The target is uroporphyrin-III C-methyltransferase.

Target sequence: MGTLSLKRAYVPPDPNDGIRLLIDRLWPRGVSRSEAAIDCWMKEIAPSVPLRKWFGHDPARFAEFSERYREELDENPEAVAQLCDMVRQHDVTLVYAARDPHINHARVLAEYLAEHECSPNATT

Starting antibody Fv, with VH and VL each numbered sequentially: VH: EVQLVQSGAEVKKPGSSVKVSCKASGYTFGVYLISWVRQAPGQGLEWMGVIIPLFGNTNYAQKFQGRVTITADESTSTAYMELSSLRSEDTAVYYCAREDYDGDEYETYWGQGTLVTVSS VL: NFMLTQPHSVSESPGKTVTISCTRSSGSSGFQDAQWYQQRPGSAPTTVIYEGELTPSGVPDRFSGSIDSSSNSASLTISGLKTEDEADYYCQSEDSDSGYWVFGGGTKLTVL

Modelled complex:
């Protein structure tokens, strides 16, 4: 059973990150593959485009965004199962580009994984 | 509103350097990328490099590696592009552009451009 | 690294539809980050398409974008052409291997 951590794509990689999973639909702008050190790009786990655009990182919408993104994850059991297996077996860092480290989909995903007994800690 | 205001036009001699400024307002400067793009007369857009002001990380196009330096001063919300060893083919309009790096918005905002003329 | 290839120029009559292609020479990831910029003479570029097919607020619905992964290409389609659409159009994508922006060579649209 590994640890689950969150890290912005622009913070330098650390050997203690374990497996680095990019959970965004788009590659982090301005960062080369060698600098990002991404082990797996899991585009399929990201929020849908309509949901992300509706959310627009608006703090007032985050509670509803969290509910709707969880519904999307419920309907994506293959991607969730793959991610869950990795978190159970390895130290994993979820990598994301979003500007706000507290109001983003990576936080919701980490909580979701903990709720489904995939990790011992949902957030940092 | 988001604004990027660049320094004025410059005339330079071959072999010298130029430093163009780009002052940002209307948003949190450090958390967006600033790219530099140039356009020679009658030509297309050419990317020069990018800075992530919060972290100071830069990435330069191979063509400009060793000649370009991009910096940012968060206290003044200003990015700078310095190009050294100028040649006549460096004559161009130089743009700064703020871009959204998570694909969230259409917010690539462009400065007004700075004409740099390199002539003997 | 890859290159983006656009036709040098296209022309069409007012009220008609034009499609401008942008073909990526290679790439290991999707073209979903594709952007399109409009540049009128003497002006800075402005975004008309982002994320391959989305339109910014204020851009008319007659502008649309699409991605064809099988041909590694993006397209900008402008329907109901107006004379104000006459401009240069650039596609752009980021090369994830290098982190570089790559611009297409630009397409001059003439509305006759």
């Amino acid at each position: 059973m590994g640890t689950l951590s969150l890290k912005r794509a622009y913070v330098p990689p650390d050997p203690n990150d374990g497996i680095r999973l990019l959970i965004d639909r788009l590659w982090p702008r301005g960062v080369s593959r060698s600098e990002a050190a991404i082990d797996c790009w899991m585009k399929e786990i990201a929020p849908s485009v309509p949901l992300r655009k509706w959310f627009g990182h608006d703090p007032a919408r985050f509670a509803e965004f969290s509910e709707r993104y969880r519904e999307e994850l419920d309907e994506n059991p293959e991607a969730v199962a793959q991610l869950c297996d990795m978190v159970r077996q390895h130290d994993v860092t979820l990598v994301y580009a979003a500007r706000d480290p507290h109001i983003n989909h990576a936080r919701v995903l980490a909580e979701y994984l903990a709720e489904h007994e995939c990790s011992p800690n949902a957030t940092t | 509103e988001v604004q990027l205001v660049q320094s004025g036009a410059e005339v330079k001699k071959p072999g010298s350097s130029v430093k163009v400024s780009c002052k940002a307002s209307g948003y949190t400067f450090g958390v967006y990328l600033i790219s530099w793009v140039r356009q020679a007369p009658g030509q297309g857009l050419e990317w020069m490099g990018v800075i992530i002001p919060l972290f100071g990380n830069t990435n330069y196009a191979q063509k400009f590696q060793g000649r370009v330096t991009i910096t940012a001063d968060e206290s003044t919300s200003t990015a700078y592009m310095e190009l050294s060893s100028l040649r006549s083919e460096d004559t161009a309009v130089y743009y700064c552009a703020r871009e959204d790096y998570d694909g969230d918005e259409y917010e690539t905002y462009w400065g007004q451009g700075t004409l740099v003329t390199v002539s003997s | 690294n890859f290159m983006l290839t656009q036709p040098h120029s296209v022309s069409e009559s007012p009220g008609k539809t034009v499609t401008i292609s942008c073909t990526r020479s290679s790439g290991s990831s999707g073209f979903q980050d594709a952007q399109w910029y409009q540049q009128r003479p003497g002006s800075a570029p402005t975004t008309v398409i982002y994320e391959g097919e989305l339109t910014p607020s204020g851009v008319p619905d007659r502008f649309s974008g699409s991605i064809d992964s099988s041909s590694n290409s993006a397209s900008l389609t402008i329907s109901g052409l107006k004379t104000e659409d006459e401009a240069d159009y650039y596609c752009q994508s980021e090369d994830s291997d290098s982190g570089y922006w790559v611009f297409g060579g630009g397409t001059k649209l003439t509305v006759l």

All structures and binding outcomes here are computed predictions about the interface, and none has been checked by experiment.

## Round 1

What does VH L33F/G103M do to the starting design?

It gives a poorer predicted binder, so the start remains the current lead. VH F33 reaches target Y10 and G30 as well as R29, which leucine already touches. VH M103 meets target H57 but loses glycine's backbone hydrogen bond to target R52, a loss that may outweigh the added contact.

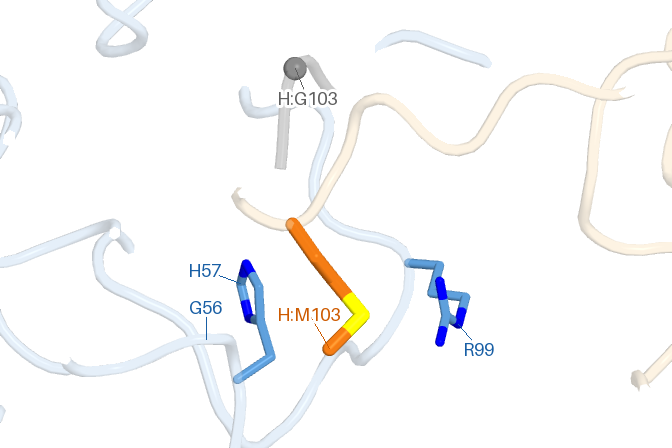
VH G103M near target G56, H57 and R99, with the old binder laid onto the new pose (old side chain gray, new orange, target blue). In every panel, a dashed line is a polar contact in that particular model; the description keeps to bonds found in a majority of the models.

## Round 2

How does VH Y101D with VL E94Q fare?

The pair is expected to help and is carried forward. VH D101 keeps tyrosine's contact with target Y10 but leaves R29 and A97, and VH D102 takes over the latter. VL Q94 gives up a salt bridge to target R29 and hydrogen-bonds to the backbone of P28 as well as G30, plausibly because an amide can donate hydrogen bonds where a carboxylate cannot. Either substitution could be responsible.

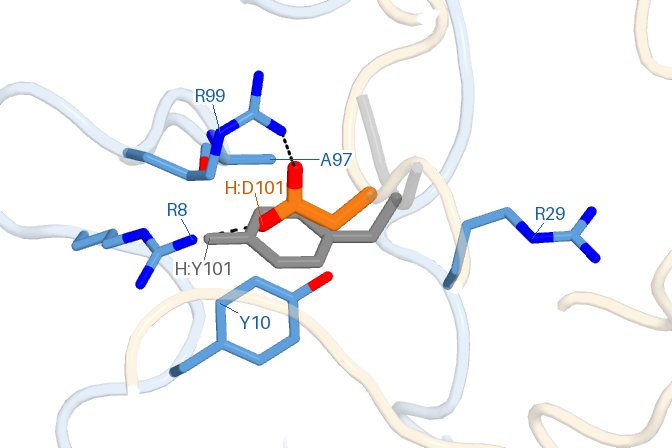
VH Y101D with target R8, Y10, R29, A97 and R99.

## Round 3

What follows from VH G103F with VL G99K?

The result is a far poorer predicted binder and is dropped. VH F103 keeps the backbone bond to target R52 and settles against target F55, F65 and H105, while VL K99 forms a salt bridge to target E35. However, hydrogen bonds from VH D104 to target H57 and from VL D97 to the target R33 backbone disappear. Replacing flexible glycines may distort the loops around them.

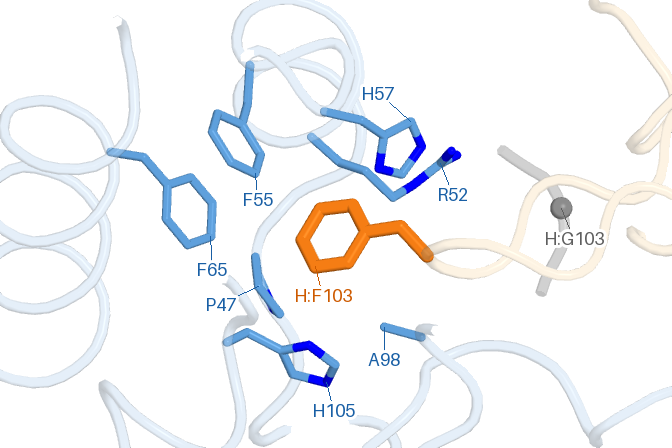
VH G103F among target R52, F55, F65 and H105, with the old binder superimposed on the new pose.

## Round 4

What about VH D104Q with VL W101D?

These are predicted to be harmless but bring no gain, so the current lead stands. VH Q104 trades a hydrogen bond to target H57 for contact with K53 and G56. VL D101 only grazes target R29, where tryptophan lies against it, and VL Q92 loses its hydrogen bond to that arginine. New contacts with target R25 and L26 may compensate.

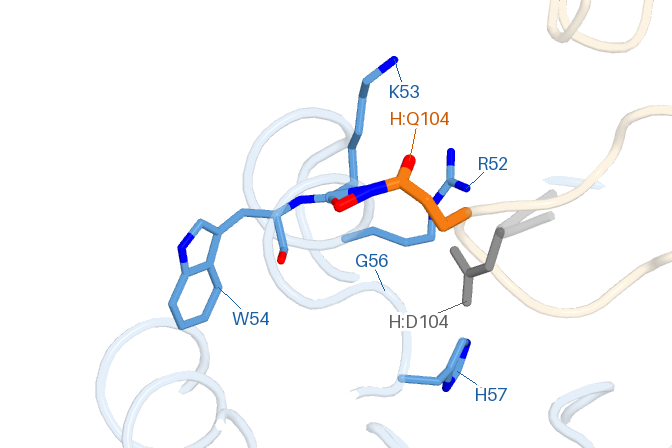
VH D104Q beside target K53, G56 and H57.

## Round 5

Where does VH N59Y/D100T lead?

It is expected to hurt and is not kept. VH Y59 rests against target G30 and E35 but lacks asparagine's hydrogen bond to the G30 backbone. Uncharged VH T100 cannot keep aspartate's salt bridge to target R99. Either lost polar interaction could explain the decline.

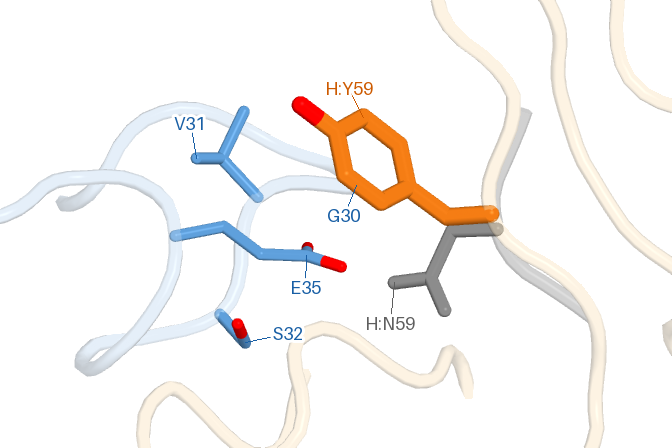
VH N59Y with target G30, V31, S32 and E35.

## Round 6

How does VL L54V/Q94N compare with the current lead?

It is a poorer predicted binder and is set aside. Both side chains become shorter. VL V54 touches target K53 instead of V49, and VL N94 stays against target R29 but loses the hydrogen bonds to the P28 and G30 backbone. Asparagine offers the same amide as glutamine, apparently without enough reach.

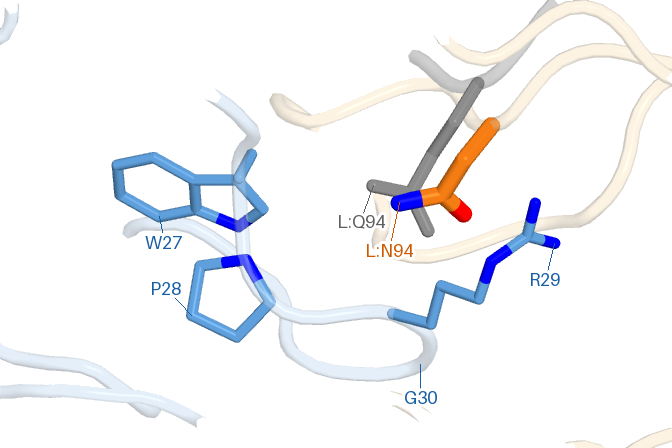
VL Q94N beside target W27, P28, R29 and G30.

## Round 7

What is the effect of VH Y32D/F55Y?

Predicted binding is about the same, and neither substitution is adopted. VH D32 replaces tyrosine's hydrogen bond and packing at target R99 with a salt bridge, but VH R98 now lies close to that arginine, and repulsion may offset the gain. VH Y55 covers target Y10 and V11 just as phenylalanine does.

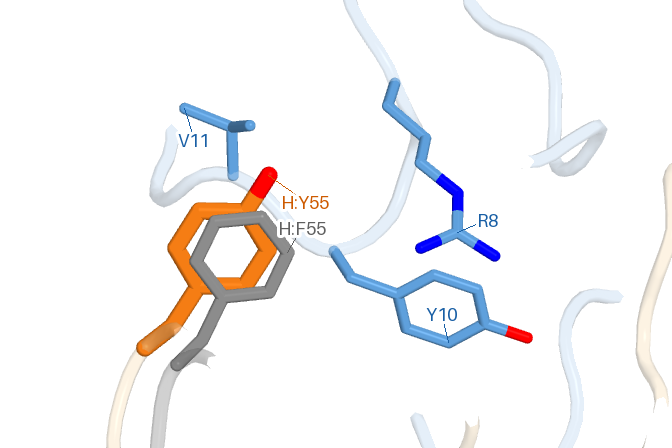
VH F55Y with target R8, Y10 and V11.

## Round 8

What happens with VH D104F and VL S96I?

Together they are predicted to be helpful, and both join the current lead. VH F104 gives up a hydrogen bond to target H57 and nestles among target R52, F55, H57 and F65, a largely aromatic patch suited to a ring. VL I96 swaps serine's side-chain hydrogen bond to target R33 for packing, while keeping the backbone bond to R33 and the contact with W27. Added nonpolar contact at either site may account for the gain.

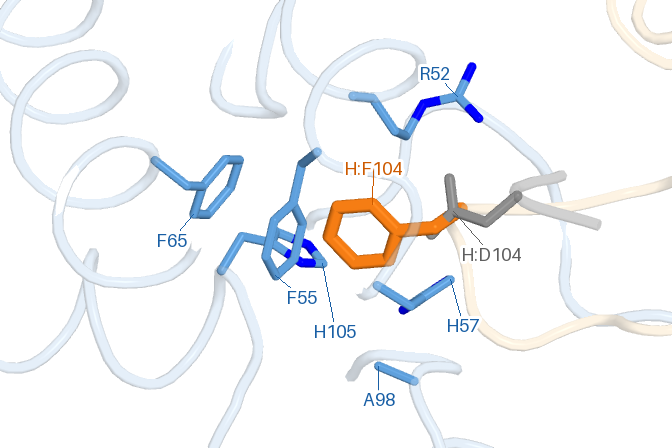
VH D104F among target R52, F55, H57 and F65.

## Round 9

What if VH F104D and VL Q94E restore the starting residues?

Little changes in predicted binding, so the current lead keeps VH F104 and VL Q94. VH D104 exchanges aromatic packing for hydrogen bonds to target H57 and, through its backbone, R52. VL E94 regains the salt bridge to target R29. This hints that VL I96 matters in round 8, though the reversions could also cancel each other.

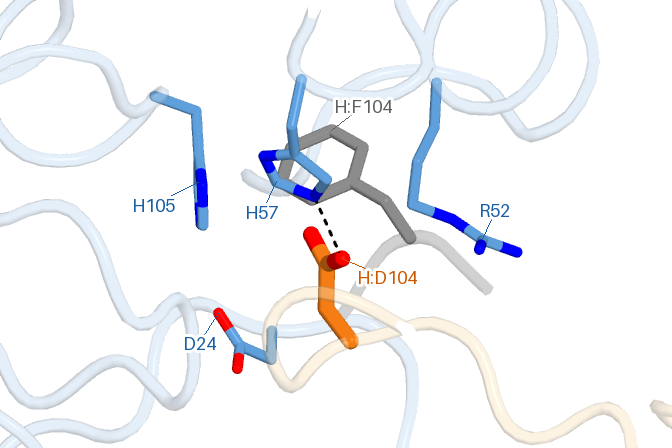
VH F104D near target R52, H57 and H105, with the old binder laid onto the new pose.

## Round 10

How does the design respond to VH D102E with VL Q94N?

The combination is predicted to be harmful and is discarded. VH E102 reproduces aspartate's contacts with target H57, A98 and R99. VL N94 hydrogen-bonds to target R29 instead of the G30 backbone, and VL W101 loses touch with that arginine. The backbone bond is also lost in round 6, which casts suspicion on asparagine, although it is never tested alone.

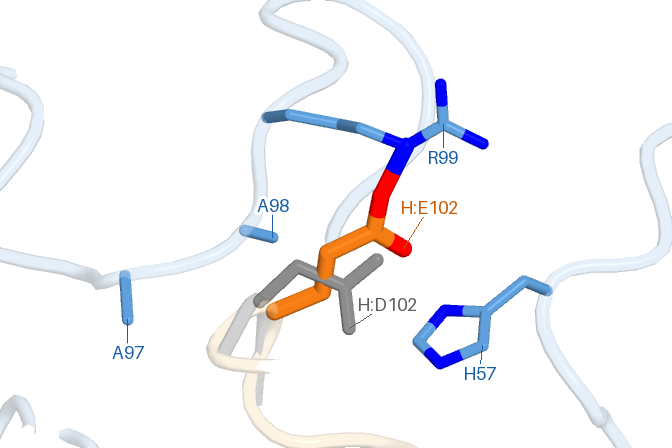
VH D102E with target H57, A97, A98 and R99.

## Round 11

What comes of VH I52L with VL L54R?

These substitutions are expected to hurt, and the current lead is unchanged. VH L52 touches target Y10 as isoleucine does, while VL R54 contacts target K53 in place of V49. Setting arginine beside lysine may be unfavorable, but the contacts offer no clear explanation.

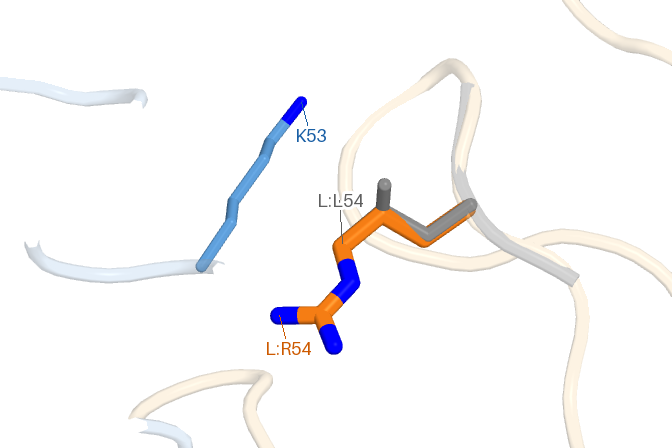
VL L54R beside target K53, with the old binder superimposed on the new pose.

## Round 12

How does VH E99L with VL W101E turn out?

It is a better predicted binder and becomes the current lead. VH L99 still lies against target R29, without glutamate's salt bridge, and VL E101 has no lasting target contact where tryptophan touches R29. The backbones of VH D100 and Y106 now hydrogen-bond to that arginine, and VH Y106 also bonds to the target W27 backbone. This rearrangement may be worth more than the salt bridges lost, which include those from VH D100 and D102 to target R99.

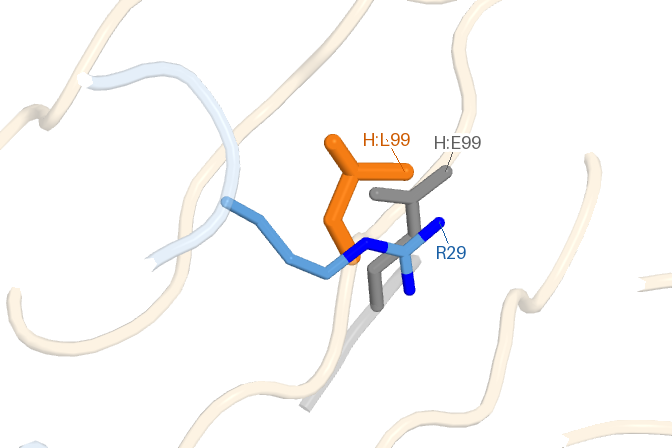
VH E99L beside target R29.

## Round 13

What does VH V31D/F55N bring?

The pair is predicted to be helpful and is carried forward. VH D31 adds a salt bridge to valine's simple contact with target R99, perhaps replacing those lost in round 12. VH N55 trades ring contact with target Y10 and V11 for a hydrogen bond to the Y10 backbone, and VH L54 now leans on that tyrosine. The two contributions cannot be separated.

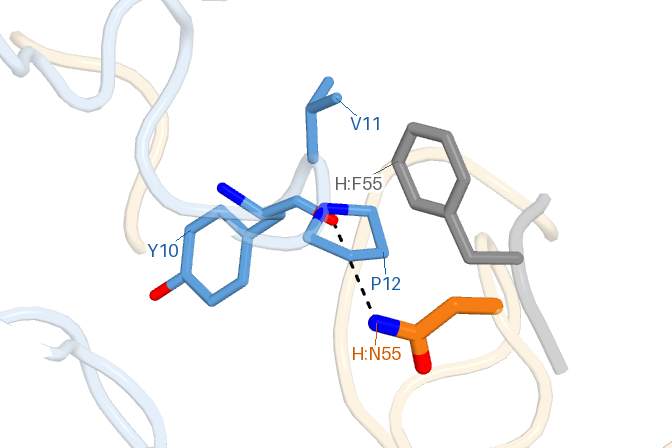
VH F55N with target Y10, V11 and P12.

## Round 14

What results from VH V50H with VL L54W?

A poorer predicted binder results, and it is not kept. VH H50 presses against target G30, and VL W54 against target V49 and K53, where the smaller residues hardly make contact. Meanwhile VH D101 loses its side-chain hydrogen bonds to target Y10 and the R29 backbone, and VH L33 leaves target Y10. The extra bulk may displace better interactions.

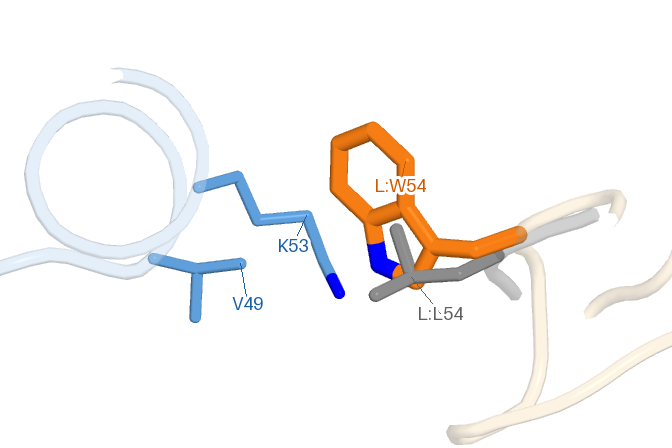
VL L54W beside target V49 and K53.

## The final design

Which design comes out ahead?

The lead from round 13 does. It carries VH V31D/F55N/E99L/Y101D/D104F and VL E94Q/S96I/W101E, and is a far better predicted binder than the start, with a confidently modelled interface.

Final sequence: VH: EVQLVQSGAEVKKPGSSVKVSCKASGYTFGDYLISWVRQAPGQGLEWMGVIIPLNGNTNYAQKFQGRVTITADESTSTAYMELSSLRSEDTAVYYCARLDDDGFEYETYWGQGTLVTVSS VL: NFMLTQPHSVSESPGKTVTISCTRSSGSSGFQDAQWYQQRPGSAPTTVIYEGELTPSGVPDRFSGSIDSSSNSASLTISGLKTEDEADYYCQSQDIDSGYEVFGGGTKLTVL

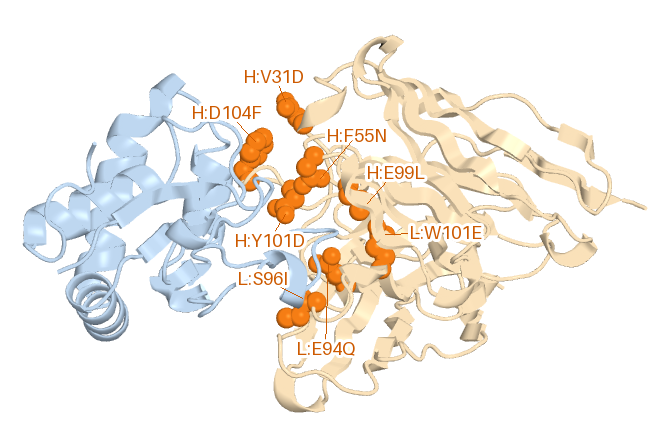
The final complex, with the target pale blue, the binder pale orange and side chains that differ from the start as orange spheres.

What does this target want from a binder?

Because substitutions come in pairs, preferences at single positions are inferences. The predictions favor surrounding target R29 with packing from VH L33, L99 and Y106 and hydrogen bonds from the neighboring VH loop, largely through its backbone. A salt bridge there appears dispensable. Other target arginines suit acidic partners: VH D31 for R99, VL E51 for R25 and R52, and VL D97 for R33.

They also favor polar side chains that reach exposed target backbone, namely VH N55, VH D101 and VL Q94, where glutamate may also serve. Nonpolar residues suit the target's aromatic rings, with VL I96 at W27 and W41, and VH I52 and L54 at Y10. VH position 104 appears tolerant, though phenylalanine is retained.

The predictions argue against bulk at VH G103, VH V50 or VL G99, shortening VL Q94 to asparagine, and replacing VL L54 with valine, arginine or tryptophan. Extra contact is often not expected to help when it costs hydrogen bonds involving either partner's backbone.